Nanobody design against a Ralstonia HTH luxR-type domain-containing protein

The target was an HTH luxR-type domain-containing protein from Ralstonia.

Target sequence: MLAERSPLAQLQERLAPHESRVLHLLLTEAAEKQIAEQLGLAISTTHSYITNVYRKFGVRGRAGLMSLWLKEMQNR

Starting nanobody, numbered sequentially along the chain: QVQLVETGGGLVQPGGSLRLSCTASGFTISKHIMTWYRQAPGKQRELVAVIFTYDDPTNYTDSVRGRFTISRDNTKNMVYLQMNSLKPEDTAVYYCNVAFGNSWGQGTQVTVSS

Predicted starting complex, target first:
Amino acid sequence: MLAERSPLAQLQERLAPHESRVLHLLLTEAAEKQIAEQLGLAISTTHSYITNVYRKFGVRGRAGLMSLWLKEMQNR
Amino acid sequence: QVQLVETGGGLVQPGGSLRLSCTASGFTISKHIMTWYRQAPGKQRELVAVIFTYDDPTNYTDSVRGRFTISRDNTKNMVYLQMNSLKPEDTAVYYCNVAFGNSWGQGTQVTVSS
Repeated sequence: MLAERSPLAQLQERLAPHESRVLHLLLTEAAEKQIAEQLGLAISTTHSYITNVYRKFGVRGRAGLMSLWLKEMQNR
Repeated sequence: QVQLVETGGGLVQPGGSLRLSCTASGFTISKHIMTWYRQAPGKQRELVAVIFTYDDPTNYTDSVRGRFTISRDNTKNMVYLQMNSLKPEDTAVYYCNVAFGNSWGQGTQVTVSS
């Protein structure tokens, strides 16, 4: 029996490439400056990608994103 | 529609190796975070490994880090789990999935016993 994918599974298709890289780094506890360095981007540009990731996942910040991730990690 | 089919499990001695495969259909894996989970008898399903999109960075639960490797082939729509230095504690049914996905396959049994 096949089931419909969840909204969070579907939204992954709409992430821009740098948003996908930012998502990974946000989950590693890297600071925004470290993320910018790893991506080779200005701080302000990196902040925009981070903000877009939070918006797309419907969270207000990293704590919210981590909460979603921890639920995915646990009791599946 | 969405299907995930795990294969490659089997019986192996401690220290041995197995390579698990996951065939996805009904969606393309290239833009999705893909995961492997395992469930031992009487225990809850636990995350084992994750592979992210774009440049495919990976992460692992501590008990398998350095022994297991998750990878993917976007052209074949497949995800893999290379398992080396297997221990009896790795005995479980292994499942792949999309992160945040609601669909589960039947899994593939891995049994590590002397």

All structures and outcomes were computed, and none was measured in an experiment.

1. The first round combined P57M in CDR2 with S103Y in CDR3, and the variant ranked far worse than the starting nanobody, which remained the working design. Binder P57 had rested against target H24, while binder S103 had no stable contact. The variant could not be placed reliably on the target, so neither larger side chain could be singled out as the cause.

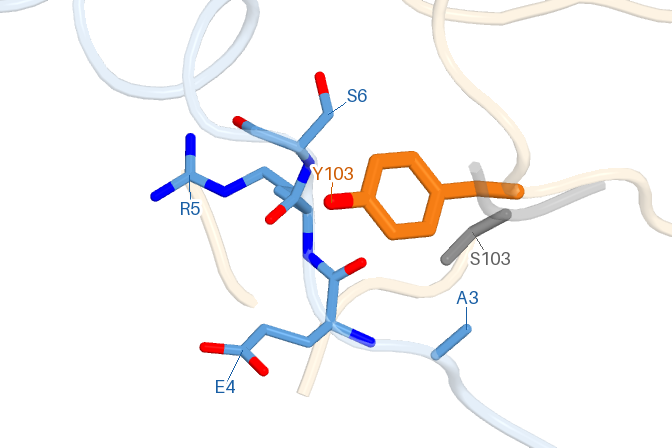
S103Y laid onto the earlier pose near target A3, E4, R5 and S6, with the old side chain gray, the new one orange and target residues blue. The close-ups each come from a single predicted structure, whose polar contacts are dashed; the description keeps to bonds found in a majority of the models.

2. With F27Y in CDR1 and G101Q in CDR3, predicted affinity increased, and both substitutions entered the working design. Binder F27 had only grazed target R5, whereas tyrosine packed against R5 and A9 and hydrogen-bonded to the backbone of S6. Binder G101 had made a backbone hydrogen bond to target R76; glutamine lay against R5 and bonded to the backbone of E4 and S6. Binder V2 and G26 also gained bonds to this N-terminal loop of the target, although H32 lost its bond to R5. An exposed loop backbone offers partners for hydroxyl and amide groups, which may explain the joint gain.

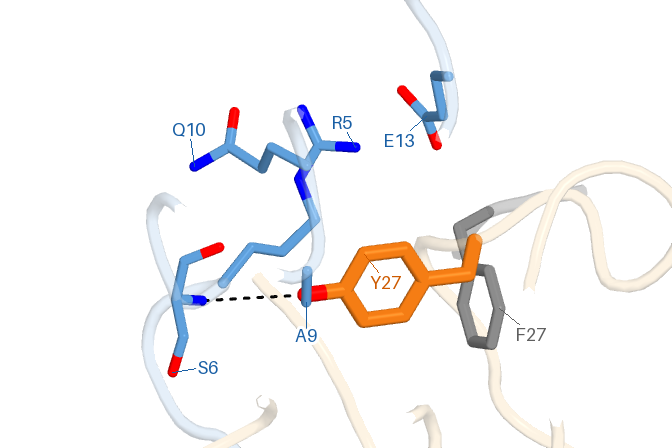
F27Y with target R5, S6, A9, Q10 and E13.

3. The CDR1 substitution I33E scored below the working design and was dropped. Isoleucine had packed against target L23 while its backbone hydrogen-bonded to Q12. Glutamate bonded to target H24 instead, the nanobody shifted, and binder V2 lost its hold on target A3 and R5. A carboxylate was probably a poor substitute for a hydrocarbon beside a leucine.

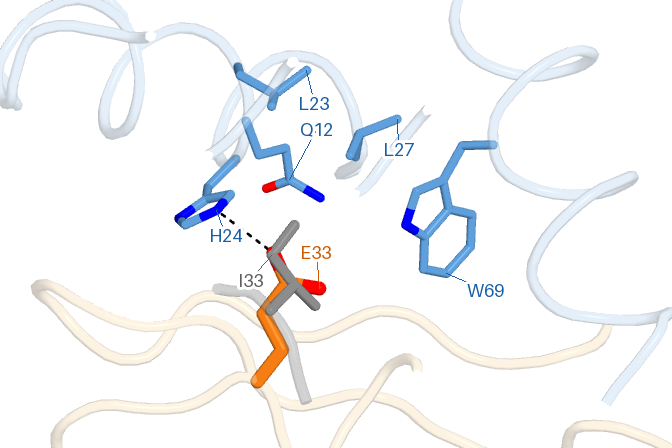
I33E with target Q12, L23, H24, L27 and W69.

4. T53P, in CDR2, ranked better and was carried forward. Threonine and proline both made only marginal contact with target S20, but neighboring binder Y54 now packed against target P17 and S20, and binder H32 gained packing against Q12. Because proline restricts the backbone, it may have held the loop in a shape that presented Y54 to the target helix.

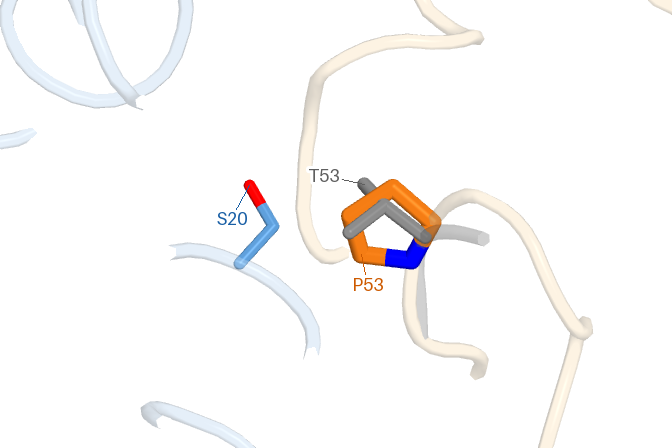
T53P beside target S20.

5. Position 33 next received glutamine, I33Q, and predicted affinity decreased sharply. The new side chain hydrogen-bonded to target W69 and packed against W69 and M73, but isoleucine's contacts with Q12 and L23 were gone. The nanobody shifted again, and binder Q1, V2 and G26 lost contacts with the target's N-terminal loop. Since a neutral amide also displaced the pose, charge alone seemed unlikely to explain this position's sensitivity. The working design kept I33.

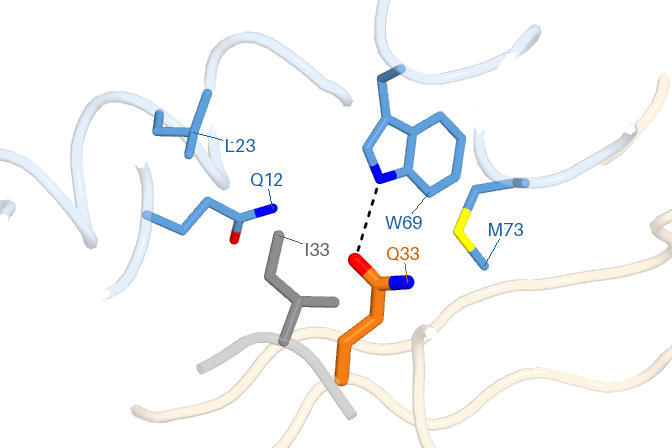
I33Q with target Q12, L23, W69 and M73.

6. Two CDR1 substitutions, T28K and I33L, together scored far below the working design and were discarded. Binder T28 had just brushed target E13, and I33 had contacted Q12 and L23. Lysine might have been expected to suit a nearby glutamate, and leucine preserved the hydrophobicity of isoleucine, yet no dependable pose emerged. Either change could have been responsible.

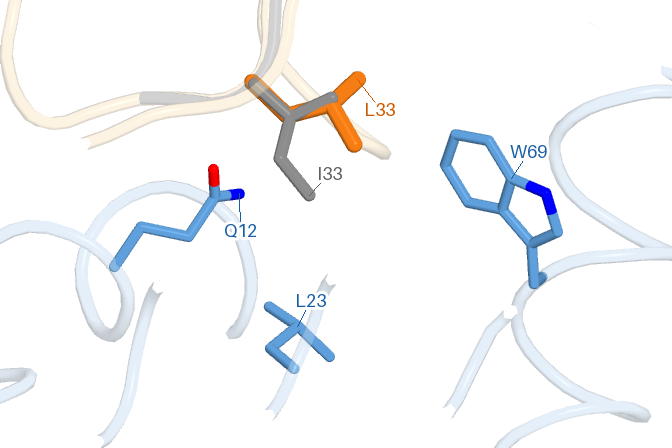
I33L laid onto the earlier pose, with target Q12, L23 and W69.

7. Pairing V50I in CDR2 with F100H in CDR3 gave a variant that ranked far worse, and neither was kept. Binder V50 had lightly touched target W69. Binder F100 had sat among target L8, F57, L68, W69 and E72, with backbone hydrogen bonds to S6 and E72. The variant had no well-defined placement. A smaller, more polar ring plausibly suited this largely hydrophobic pocket less well, although V50I may have contributed.

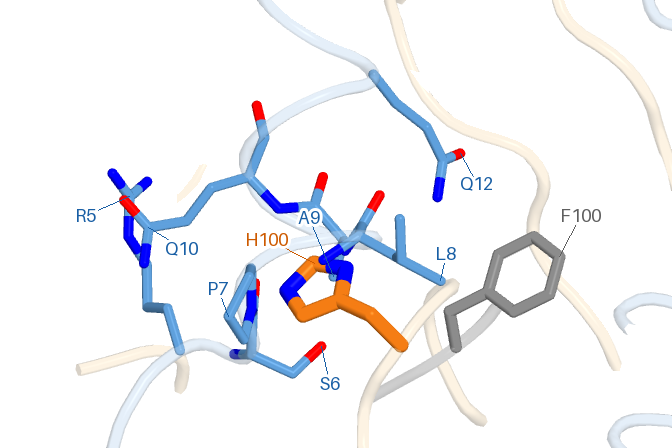
F100H laid onto the earlier pose, with target residues R5 through Q10 and Q12.

8. H32N, in CDR1, left predicted affinity essentially unchanged, and the working design retained histidine. Both side chains packed against target Q12 and E13. Histidine had hydrogen-bonded to the backbone of target A9, whereas asparagine bonded to E13. This polar stretch of helix apparently accepted either arrangement, and some added packing elsewhere brought no clear benefit.

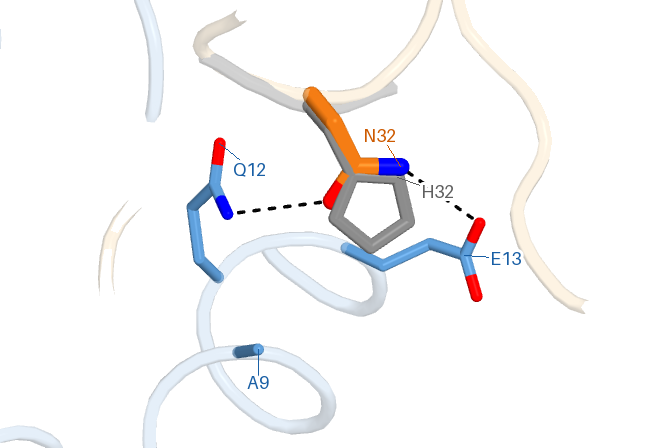
H32N with target A9, Q12 and E13.

9. The combination of I33V in CDR1 and S103D in CDR3 ranked far worse and was set aside. Valine kept the backbone bond to target Q12 but packed against W69 in place of L23. Aspartate lay against target A3, which serine had scarcely reached, and binder F52 and V98 gained packing. These contacts did not explain so large a loss.

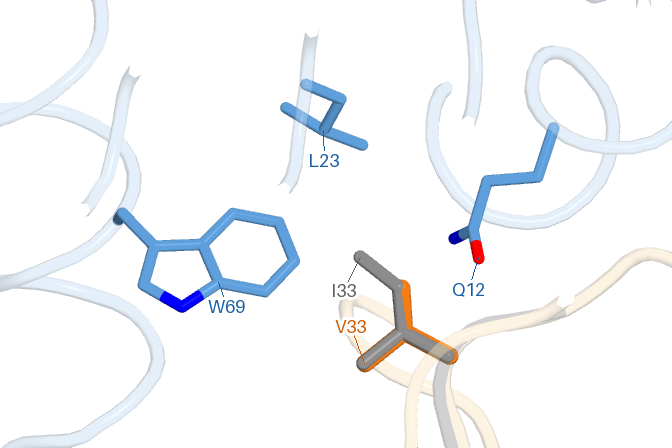
I33V with target Q12, L23 and W69.

10. K31I in CDR1 and F100W in CDR3 scored above the working design, which adopted both. Binder residue 31 packed against target E13 as either lysine or isoleucine. Tryptophan kept phenylalanine's packing against target L8, F57, L68, W69 and E72, extended it to Q12, and hydrogen-bonded to the backbone of L68. The binder's backbone bond to E72 survived, the one to S6 did not, and binder F52 gained packing against W69. A larger ring bearing an NH donor plausibly fitted the pocket more fully, but its effect was not separated from that of K31I.

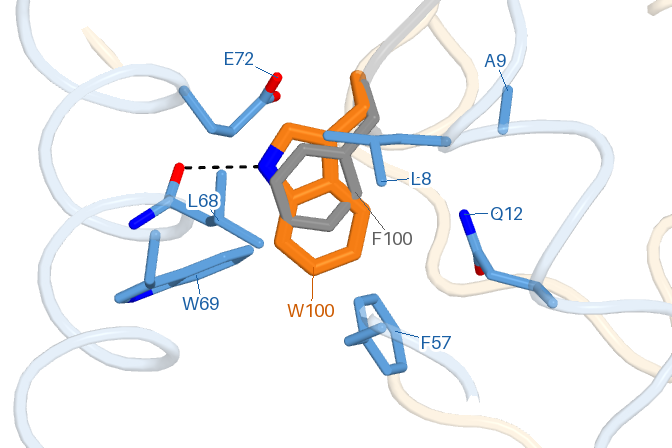
F100W with target L8, A9, Q12, F57, L68, W69 and E72.

11. When G26A and I31M were introduced into CDR1, predicted affinity decreased greatly, and the working design stayed as it was. The backbone of binder G26 had hydrogen-bonded to target R5, and I31 had packed against E13. The variant's pose was uncertain. Glycine permits backbone angles that alanine disfavors, so a distorted loop was one possibility, though methionine could not be excluded as the cause.

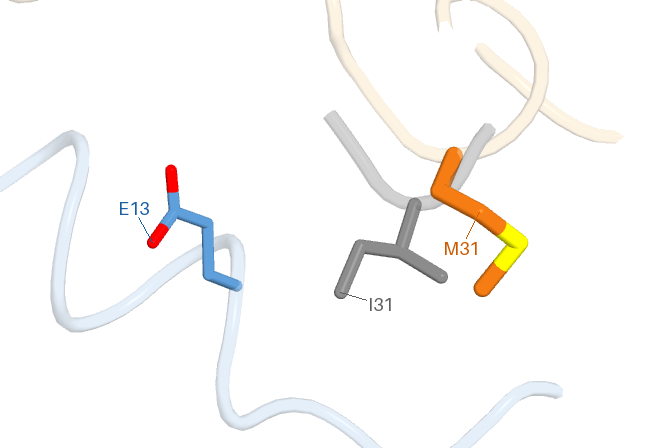
I31M beside target E13.

12. Y27L, alone in CDR1, ranked far worse and was rejected. Tyrosine had packed against target R5 and A9 and bonded to the backbone of S6, while the leucine variant had no credible pose. Leucine lacks both the ring and the hydroxyl. Since phenylalanine had supported a pose in the starting design, the ring probably mattered in its own right, perhaps by supporting the shape of CDR1.

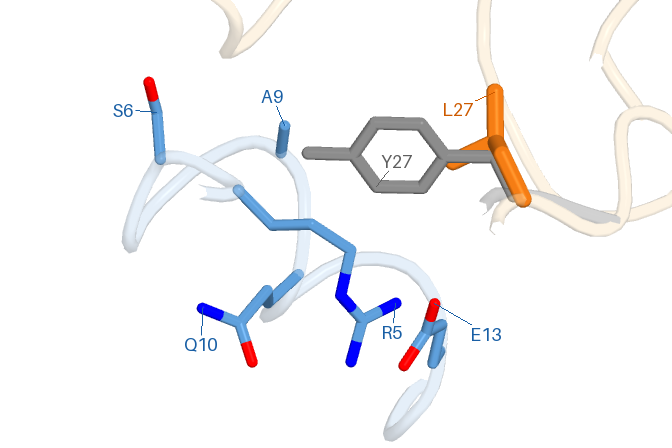
Y27L laid onto the earlier pose, with target R5, S6, A9, Q10 and E13.

13. The CDR3 pair A99V and S103E scored far below the working design and went no further. Binder A99 had made a backbone hydrogen bond to target Q12, and S103 had only skimmed A3. No reliable complex was obtained. Valine may have crowded the loop beside binder W100, or an acidic residue may have been unfavorable at 103, as round 9 also allowed. Neither explanation was tested alone.

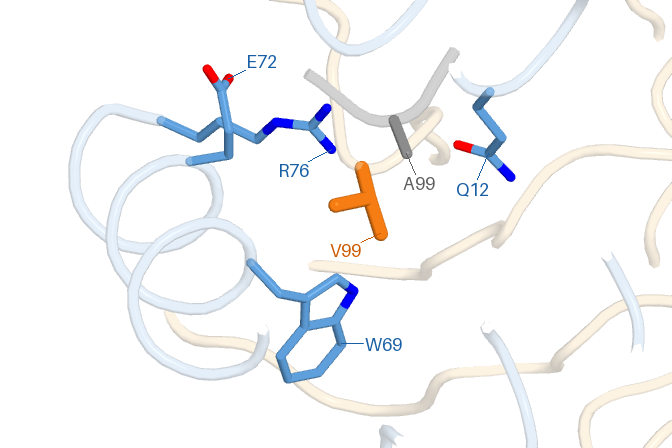
A99V with target Q12, W69, E72 and R76.

14. W100F and Q101G restored the original CDR3, and predicted affinity decreased steeply. Phenylalanine regained the backbone bond to target S6 but lacked tryptophan's bond to L68 and its packing against Q12 and F57. Glycine kept a backbone bond to target R76 while giving up glutamine's contacts with E4, R5 and S6. Binder Y27 also lost its bond to S6. The result suggested that W100 and Q101, taken together, were important, and both stayed in the working design.

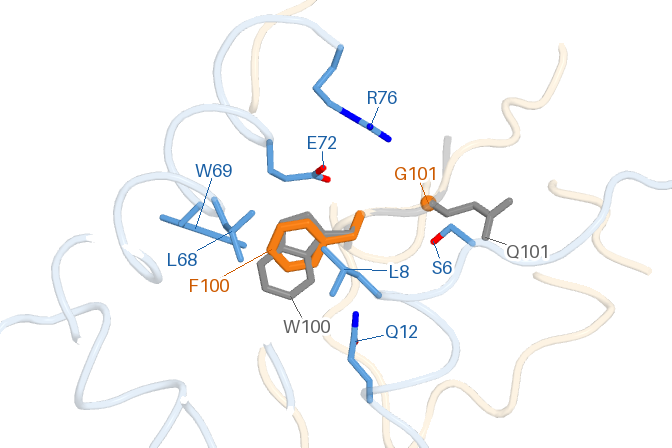
W100F and Q101G with target S6, L8, Q12, L68, W69, E72 and R76.

15. With D55G in CDR2 and Q101G in CDR3, the nanobody ranked far worse, so both changes were abandoned. Binder D55 had formed a salt bridge with target R21, and Q101 had gripped the N-terminal loop. The variant could not be positioned with confidence. Removing polar anchors from separate parts of the interface, while making both loops more flexible, offered a plausible explanation.

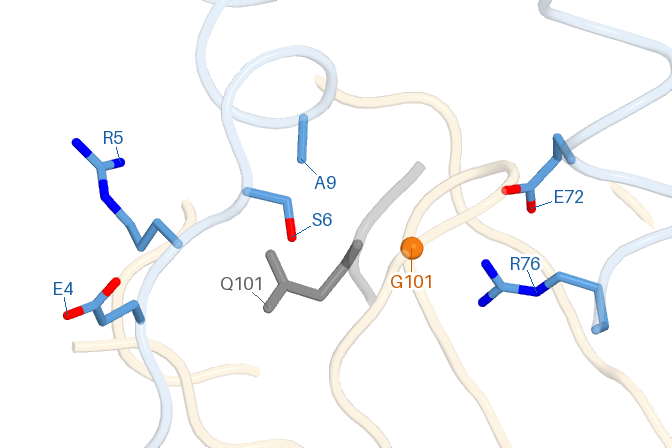
Q101G laid onto the earlier pose, with target E4, R5, S6, A9, E72 and R76.

16. The single CDR1 substitution G26D scored far below the working design, which kept glycine. Binder G26 had bonded to target R5 through its backbone, and although aspartate can pair with arginine, the variant had no settled pose. Together with round 11, this suggested that the loop needed glycine's conformational freedom at this position.

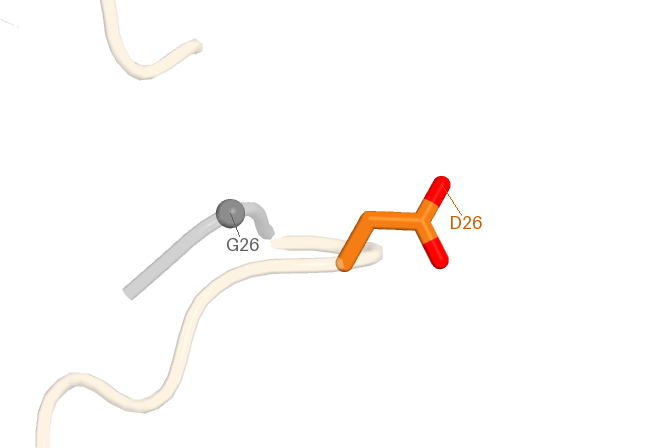
G26D laid onto the earlier pose, with no target residue close enough to be drawn.

17. For P53A and Y54I, both in CDR2, predicted affinity decreased markedly, and the pair was not adopted. Binder P53 had lightly touched target S20, and Y54 had packed against P17, S20 and R21. Neither replacement held a consistent contact. The nanobody shifted, and binder Q1, G26 and Y37 lost contacts as well. Removing both the loop constraint and the broad aromatic face probably released CDR2 from the target helix.

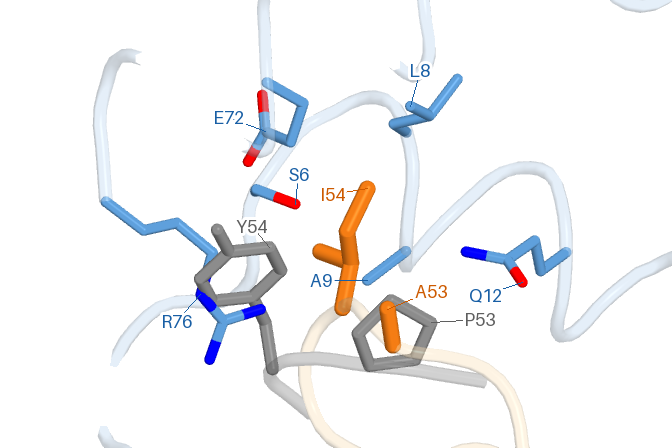
Y54I and P53A, with the old binder laid onto the new pose, and target S6, L8, A9, Q12, E72 and R76.

18. P57A in CDR2 with W100F in CDR3 ranked far worse, leaving the working design unchanged. Alanine barely reached target H24, against which proline had packed. Phenylalanine stayed in the pocket but lacked tryptophan's bond to target L68 and contact with Q12, and binder I33 and F52 lost their packing against W69. This agreed with round 14 in pointing toward tryptophan, although a second substitution again shared the outcome.

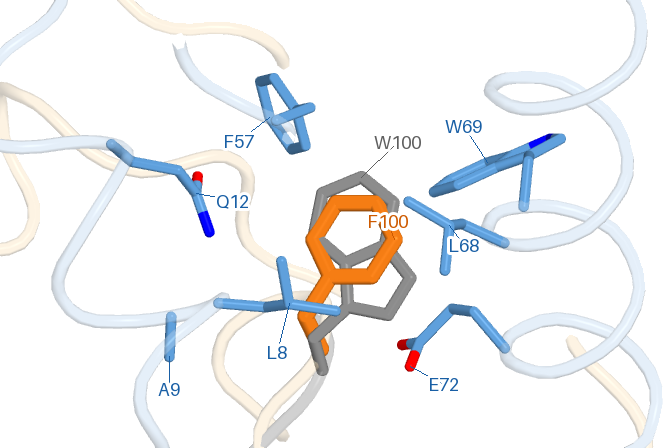
W100F with target L8, A9, Q12, F57, L68, W69 and E72.

The best design overall came from round 10 and carried F27Y, K31I, T53P, F100W and G101Q. It ranked far better than the starting nanobody, and its interface was predicted with confidence.

Final sequence: QVQLVETGGGLVQPGGSLRLSCTASGYTISIHIMTWYRQAPGKQRELVAVIFPYDDPTNYTDSVRGRFTISRDNTKNMVYLQMNSLKPEDTAVYYCNVAWQNSWGQGTQVTVSS

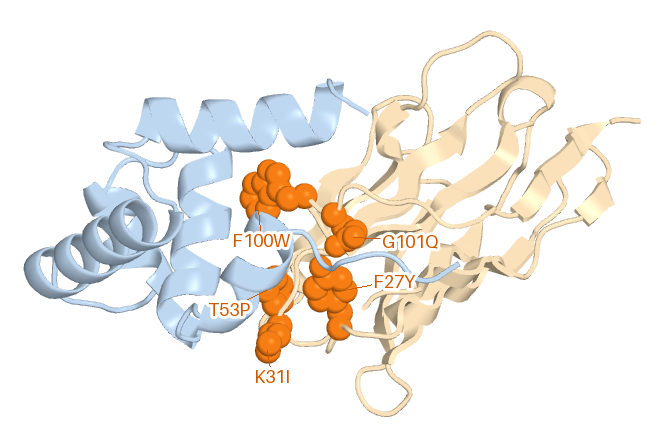
The final complex, with the target pale blue, the binder pale orange and the side chains that differ from the start as orange spheres.

The predictions favored a large aromatic residue at binder position 100, with tryptophan filling the pocket formed by target L8, F57, L68 and W69 and bonding to the backbone of L68. Along the target's N-terminal loop, they favored Y27 and Q101, whose side chains could both pack and hydrogen-bond to exposed backbone, supported by glycine at 26. Isoleucine was preferred at binder position 33, near target Q12 and W69. In CDR2, the favored arrangement had proline at 53, aromatic F52 and Y54 against the target helix, acidic D55 opposite target R21, and P57 against target H24. Binder position 32 accepted histidine or asparagine.

The clearest changes to avoid were glutamate or glutamine at 33, leucine at 27 and aspartate at 26, each of which lowered predicted affinity on its own. The predictions also disfavored smaller rings at 100, reversion to glycine at 101, and bulky or acidic residues at 103, though these were tried only alongside other substitutions.